Target, a bacterial gamma-glutamylcyclotransferase: MTALPQPADLVLVAFLPHPRDLEIARVLGWYRIPLATAPKVVAVDWLAFYQPAAFGPAHRWRIEWVAPVLGHELVTRRELFRDEPDHPRAHEKYYKVQLGPLVRLPQPILAQRWRRVIFLYTTGERLLAARTLYDLVVRDGERRLLWRALRERADRPYRAQTTPDEVPPEILALLLMESSQKST

Starting minibinder, 66 residues: EDKEFEFWLLLQMFEAYYPDYTKKQLKAFIDAAAKELGISKDEAAKLYAKIMGIDDKDAFIEWLKQ

Co-folded model of the target and the binder:
């Protein structure tokens, strides 16, 4: 039996670099996030998978699938891909986000002009009602409530930055890394 | 309009990494977002103020420059 998100559930929209990553989520039941580029909170209630250019004309630029988050753990790439022990990044740390069964959304959520999405947070209510990425936008009081709930879920201190606070260029470059990253 | 939505998306992605960003980090984000969107730093700061519900945009811009 497969449920959909509840209205108050916390949702992380997370990109899938390649169709293989959707198969890993569907068949193996996990989604990986490199620790070095991980968002602050991974302990959300659902992931919603954003499908970029690599998914081809029929499936790109949209969210079609969601999965309940069952938990997460910190592992090495070698532990995730035991058949690739000599990979250059084999020792790097990843969050392994453990997933329940993937669920197809009643209708896809479409990107329009802006198509670069890596991670963003939203609610189950917005996810279920959305037709475009714009509909996932939270503002004002709703934004404050969302972030209050997310702060209660944060792992400490995986991204606690005291100094330096000079990391602005990497934010905009993340979409380019999505396109050029071959072996994640 | 379109720039406001695009700025909001950039801000959301920035907040995913730095939900407790400092003034220095915010200033750097606004500068970077302005360059990405092809708008002035003051225009980007006004968009931030609008999204965050800051009434006195001129005071915010002046504060940001300090």
């Amino acid at each position: 039996m497969t449920a959909l998100p509840q209205p108050a559930d916390l949702v992380l929209v997370a990109f899938l670099p390649h169709p293989r990553d959707l198969e890993i989520a569907r068949v193996l039941g996990w989604y990986r996030i490199p620790l070095a580029t991980a968002p602050k909170v991974v302990a959300v209630d659902w992931l919603a998978f954003y499908q970029p250019a690599a998914f081809g004309p029929a499936h790109r630029w949209r969210i079609e699938w969601v999965a309940p988050v069952l938990g997460h753990e910190l592992v090495t790439r070698r532990e995730l891909f035991r058949d690739e022990p000599d990979h250059p990044r084999a020792h790097e740390k990843y969050y392994k986000v453990q997933l329940g069964p993937l669920v197809r959304l009643p209708q896809p959520i479409l990107a329009q002009r802006w198509r670069r999405v890596i991670f963003l947070y939203t609610t189950g209510e917005r996810l279920l009602a959305a037709r475009t990425l714009y509909d996932l936008v939270v503002r004002d009081g709703e934004r404050r409530l969302l972030w209050r709930a997310l702060r209660e879920r944060a792992d400490r201190p995986y991204r606690a930055q005291t100094t330096p606070d000079e990391v602005p260029p990497e934010i905009l470059a993340l979409l380019l890394m999505e396109s050029s990253q071959k072996s994640t | 309009e379109d720039k406001e939505f695009e700025f909001w998306l950039l801000l959301q992605m920035f907040e995913a990494y730095y939900p407790d960003y400092t003034k220095k980090q915010l200033k750097a984000f606004i500068d970077a977002a302005a360059k990405e969107l092809g708008i002035s730093k003051d225009e980007a700061a006004k968009l931030y103020a609008k999204i965050m519900g800051i009434d006195d945009k001129d005071a915010f811009i002046e504060w940001l420059k300090q």

The site combined hydrophobic side chains, including target W114, F119, Y134 and I171, with charged ones such as R113, R151 and E166. The binder met it mainly through its first two helices and the loop between them. Every structure and binding outcome here was computed, and none was measured. Each design was made from the best one so far, the incumbent, and compared with it.

## Design 1: E15->V + Y17->L

In the binder's first helix, E15 formed a salt bridge with target R143 and touched W147. Binder Y17 hydrogen-bonded to the backbone of target T37 and lay against A38, P39, F119 and L174.

Predicted binding was far weaker than the incumbent's. No reliable pose emerged, so the cause is uncertain, though losing a charge pair and a large aromatic ring could both have mattered.

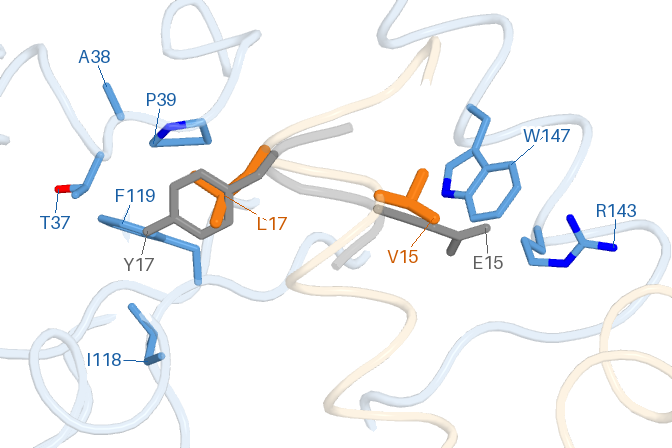
Y17->L + E15->V near target T37, F119, R143 and W147, with old side chains gray, new ones orange and target residues blue. In every panel, a dashed line is a polar contact in that particular model; the text counts only contacts that most of the models share.

## Design 2: E15->Q + Y17->H

Glutamine replaced the acid facing target R143, and histidine replaced the tyrosine beside target F119.

Relative to the incumbent, modelled binding deteriorated. Again the binder could not be placed with confidence. A neutral amide and a smaller ring may preserve only part of what the original pair supplied.

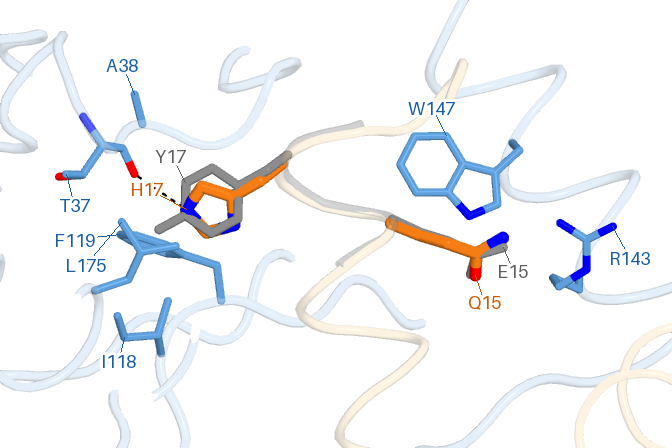
Y17->H + E15->Q near target T37, F119, R143 and W147.

## Design 3: W8->E

Binder W8, in the first helix, rested against target V137.

With W8->E, the binder was predicted to hold the target far more tightly, and this became the incumbent. E8 kept the V137 contact and added a salt bridge to target R139, while binder L9 and Q12 reached target L120. An acid probably suits this spot because its carbon stem can meet the valine while its tip pairs with the arginine.

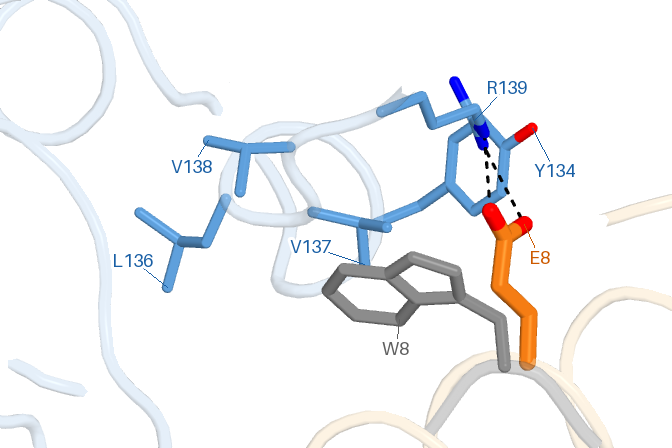
W8->E beside target V137, V138 and R139.

## Design 4: D20->T + T22->E

In the binder's connecting loop, D20 made a salt bridge with target R151, and T22 hydrogen-bonded to target D165.

With both substitutions applied, expected binding was greatly reduced. Neither new residue held a steady contact. Losing these polar links is a likely cause, and E22 may also have been repelled by D165.

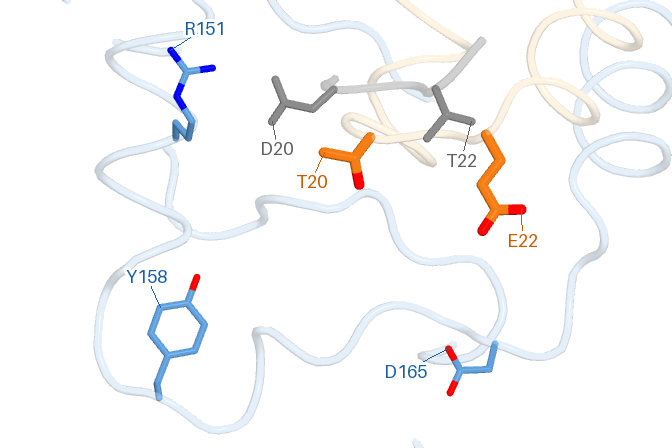
D20->T + T22->E near target R151, Y158 and D165.

## Design 5: P19->Y + E36->Q

Binder P19, in the loop, touched target K40 and W147. E36, in the binder's second helix, paired with target R116 and touched L176.

The variant was computed to bind far less strongly than the incumbent. Y19 kept proline's partners and added target R151, while Q36 lost the salt bridge and met target W114. Lost loop rigidity or lost charge could be responsible, but the two were not separated.

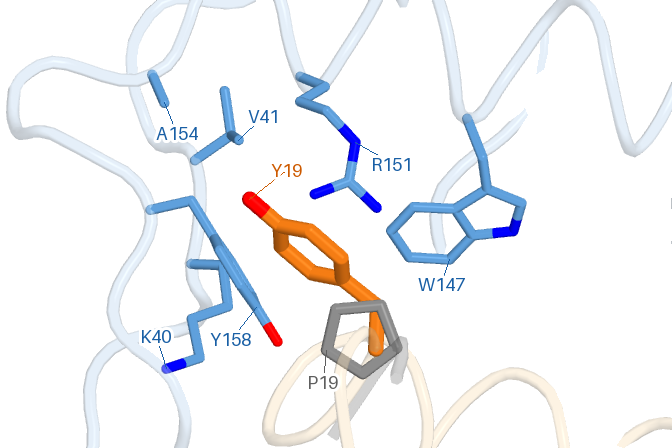
P19->Y near target K40, W147 and R151.

## Design 6: K24->T

Binder K24, in the second helix, lay against target D165 and formed a salt bridge with E166.

In the modelled complex, the variant bound about as favorably as the incumbent, which stayed. T24 hydrogen-bonded to D165. Either that compensated for the salt bridge, or the bridge had contributed little.

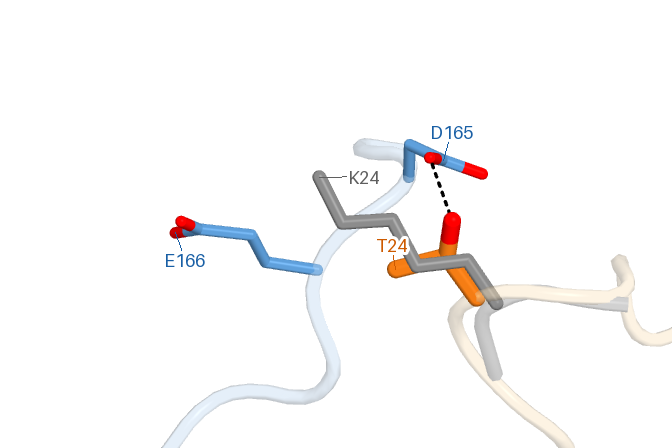
K24->T beside target D165 and E166.

## Design 7: F5->Y + Y18->M

Binder F5, early in the first helix, touched target Y134, and loop residue Y18 touched target V167.

Predicted binding was on par with the incumbent's, and neither substitution was kept. Y5 still met Y134, and M18 met target V167 and P168, suggesting that both positions accept other side chains with enough nonpolar surface.

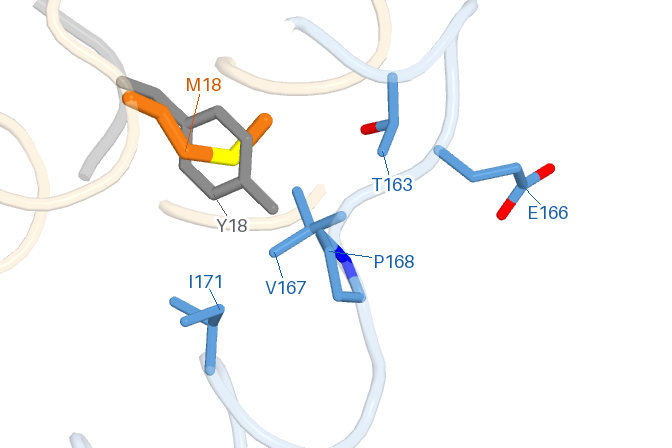
Y18->M near target T163, V167 and P168.

## Design 8: D2->N + L10->I

Near the binder's N terminus, D2 only grazed target R113. Binder L10, in the first helix, sat against target W114 and L176.

Computed binding improved, making this the incumbent. N2 formed a backbone hydrogen bond to R113, and I10 kept leucine's partners. Binder E6 also gained contact with R113, and L9 with target L133. The helix may have seated better, though neither substitution can take the credit alone.

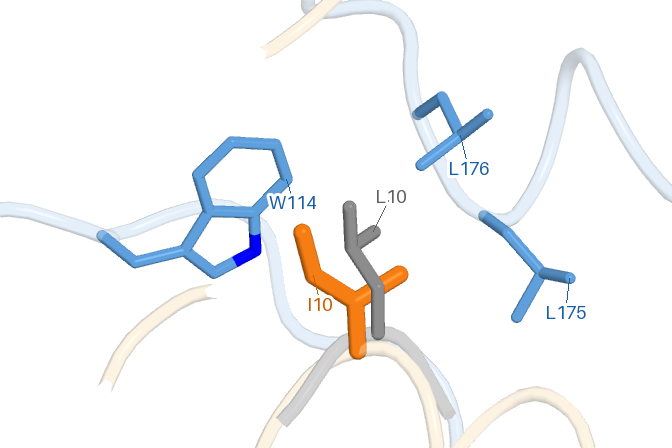
L10->I beside target W114, L175 and L176.

## Design 9: A16->E + A32->M

Binder A16, in the first helix, nestled against target F119 and Y121 and shared a backbone hydrogen bond with K40. A32, in the binder's second helix, touched target L172.

With this pair, the binder was predicted to bind far less tightly. E16 found hydrogen bonds to K40 and Y121, but M32 had no stable partner, the pose shifted, and binder E8 lost its packing against target R139. One or both alanine sites probably lacked room for a longer side chain.

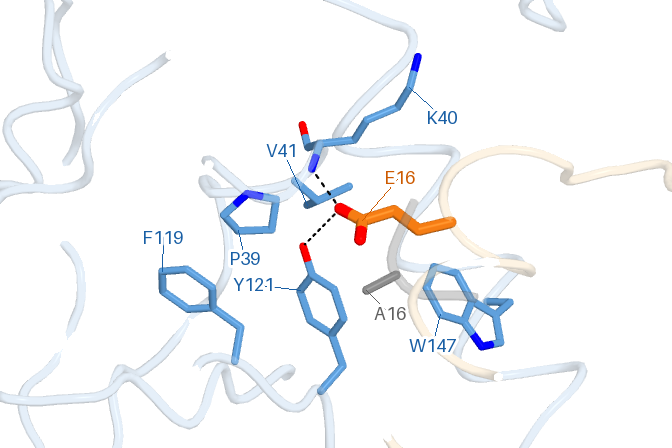
A16->E among target K40, F119, Y121 and W147.

## Design 10: L9->Y + Q12->M

In the first helix, binder L9 touched target W114 and L133. Binder Q12 met target L120 and V137 and hydrogen-bonded to the backbone of V138.

With these substitutions applied, modelled binding was sharply reduced. Y9 added contacts with target Y134 and V137, but M12 retained only V137. Methionine cannot replace glutamine's hydrogen bond, and tyrosine's bulk may have nudged the helix, since contacts with target R113 were also lost.

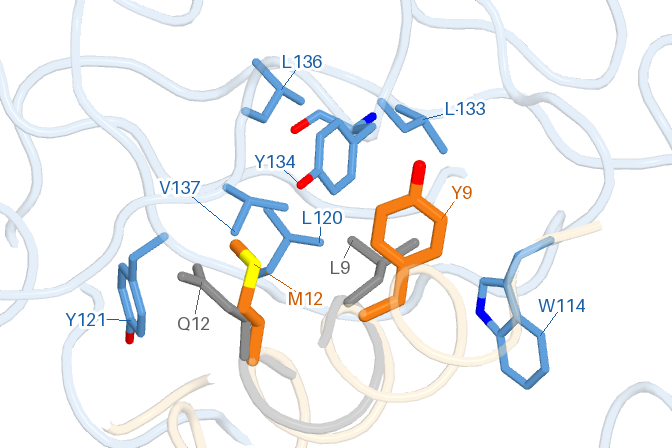
L9->Y + Q12->M near target W114, L120, Y134 and V137.

## Design 11: E6->V + D20->W

Binder E6, in the first helix, formed a salt bridge with target R113 and touched W114. Binder D20 paired with target R151.

The variant was predicted to bind less strongly than the incumbent. V6 lay against target W114 and Y134, and W20 against R151. Nonpolar contact apparently did not make up for the lost charge pairing.

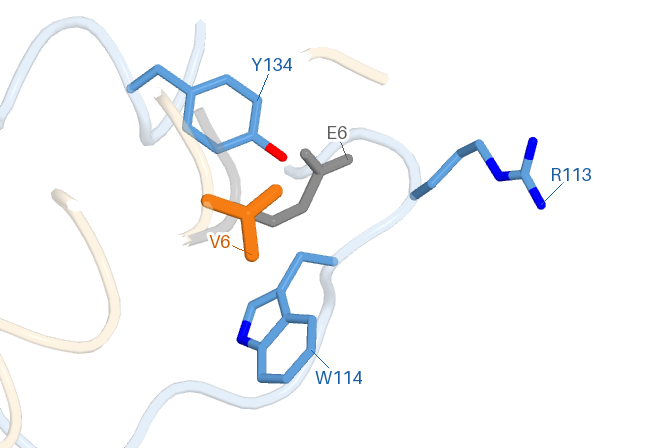
E6->V near target R113, W114 and Y134.

## Design 12: L9->V + Y18->E

Binder L9 contacted target W114 and L133, while binder Y18 lay over target T163 and V167.

In the computed complex, this variant bound less favorably than the incumbent. V9 reached only target Y134, and E18 made no lasting contact. Valine may be too short here, and glutamate too polar for the surface at V167.

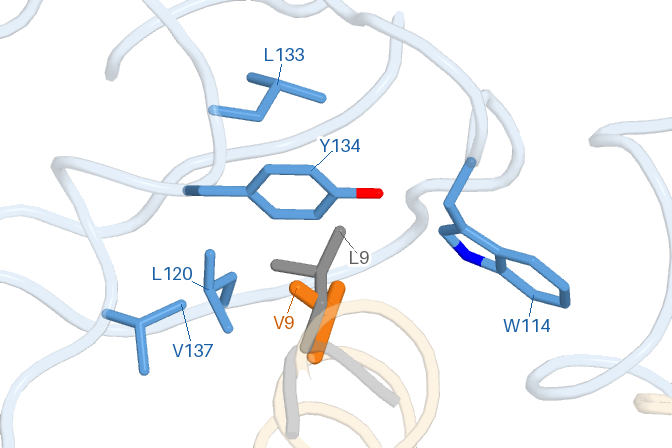
L9->V near target W114, L133 and Y134.

## Design 13: T22->G + Q25->T

Binder T22 hydrogen-bonded to target D165. Q25, in the binder's second helix, bonded to the backbone of target P164 and touched D165 and V167.

Predicted binding was weaker than the incumbent's. G22 hardly reached D165, and T25 bonded to the backbone of D165 instead of P164. Binder Y18 moved off target T163 and V167 onto P168, so a looser or rearranged loop is a plausible cause.

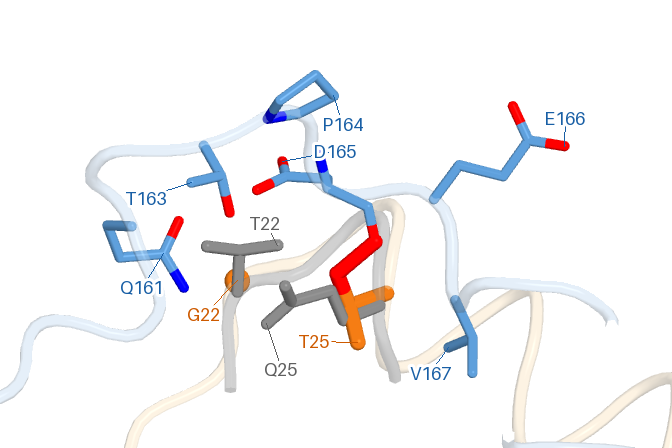
Q25->T + T22->G near target P164, D165 and V167.

## Design 14: P19->W

The binder's loop proline sat against target K40 and W147.

Modelled binding was essentially unchanged, and the incumbent stayed. W19 touched target K40, V41, L150 and R151, while binder Y17 lost its hold on target T37, so gains and losses may have cancelled. Proline thus seems dispensable, which casts some suspicion on E36->Q in design 5, although tyrosine need not behave like tryptophan.

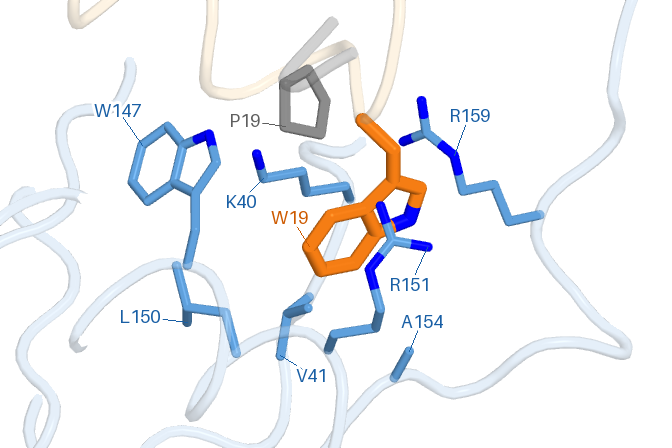
P19->W near target K40, V41, L150 and R151.

## Design 15: E6->Y

Binder E6 paired with target R113 and leaned on W114.

With E6->Y, the binder was expected to bind less tightly. Y6 kept only the W114 contact, and binder N2 lost its hydrogen bond to R113. Together with design 11, this suggests that negative charge matters at position 6.

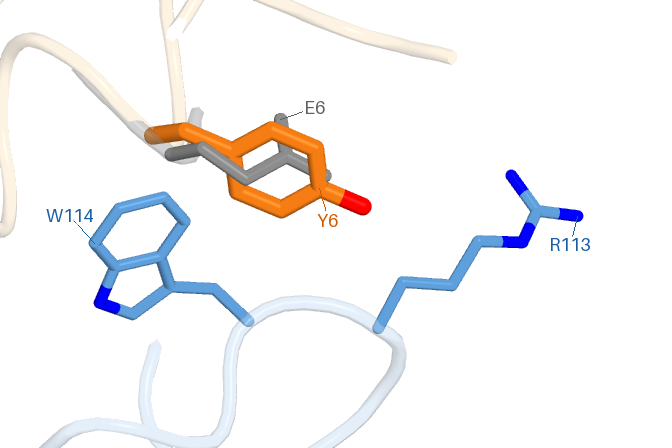
E6->Y beside target R113 and W114.

## Design 16: F5->L + Y17->W

Binder F5 rested on target Y134. Binder Y17 hydrogen-bonded to the backbone of target T37 and touched A38, P39, F119, I171 and L175.

With both applied, predicted binding was enhanced, and this became the incumbent. L5 still met Y134. W17 kept the T37 bond and lay against target I118, F119, I171, L174 and L175, while binder I10 and M13 also reached L175. The indole plausibly fills this hydrophobic patch better while still donating a hydrogen bond, though its effect was not isolated from that of F5->L.

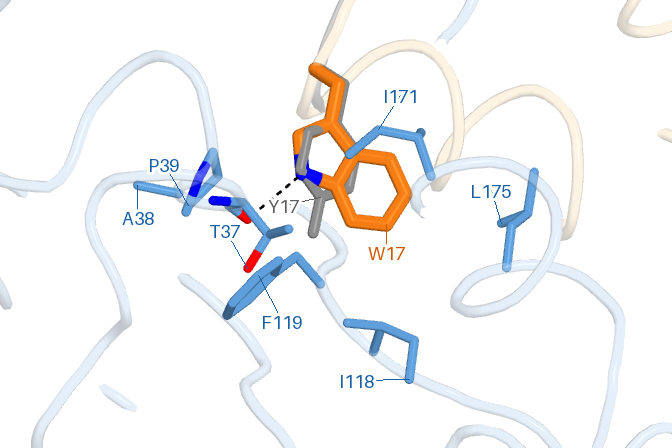
Y17->W among target T37, I118, F119, I171 and L175.

## The top-ranked design

The best design carried D2->N + F5->L + W8->E + L10->I + Y17->W. Its interface was modelled with confidence, and its predicted binding was far better than that of the start.

Final sequence: ENKELEFELILQMFEAWYPDYTKKQLKAFIDAAAKELGISKDEAAKLYAKIMGIDDKDAFIEWLKQ

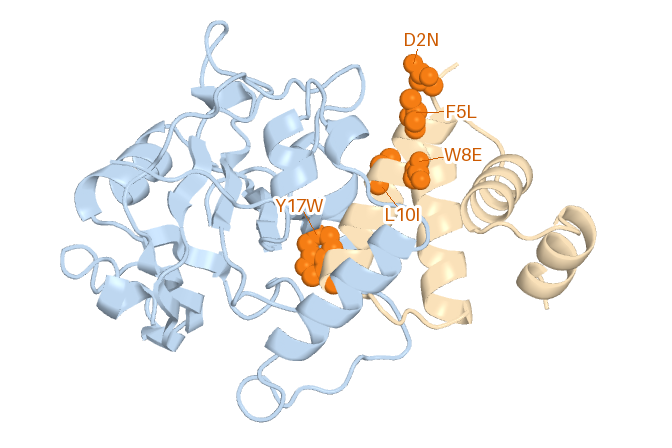
The whole final complex, with the target pale blue, the binder pale orange and side chains that differ from the start as orange spheres.

## What this target wants

The predictions favor a first helix that combines hydrophobic packing with acids facing the target's arginines. The clearest evidence, from single substitutions, supports glutamate at binder position 8 for target R139 and at position 6 for target R113. Binder L9, I10 and M13 cover the neighboring nonpolar surface.

Paired substitutions give less certain guidance. They favor a large aromatic hydrogen-bond donor at binder position 17, leucine at 9, glutamine at 12, and small residues at 16 and 32. They also support keeping binder D20, T22 and Q25 for their polar links to target R151, D165 and P164. Binder positions 5, 18, 19 and 24 accepted some change.

The changes to avoid, by these predictions, are crowding the alanine sites, shrinking residue 17, placing an acid at 18 or 22, and trading the polar residues at 6, 12 or 20 for hydrophobic ones. A bulkier side chain often touched more of the target without improving computed binding.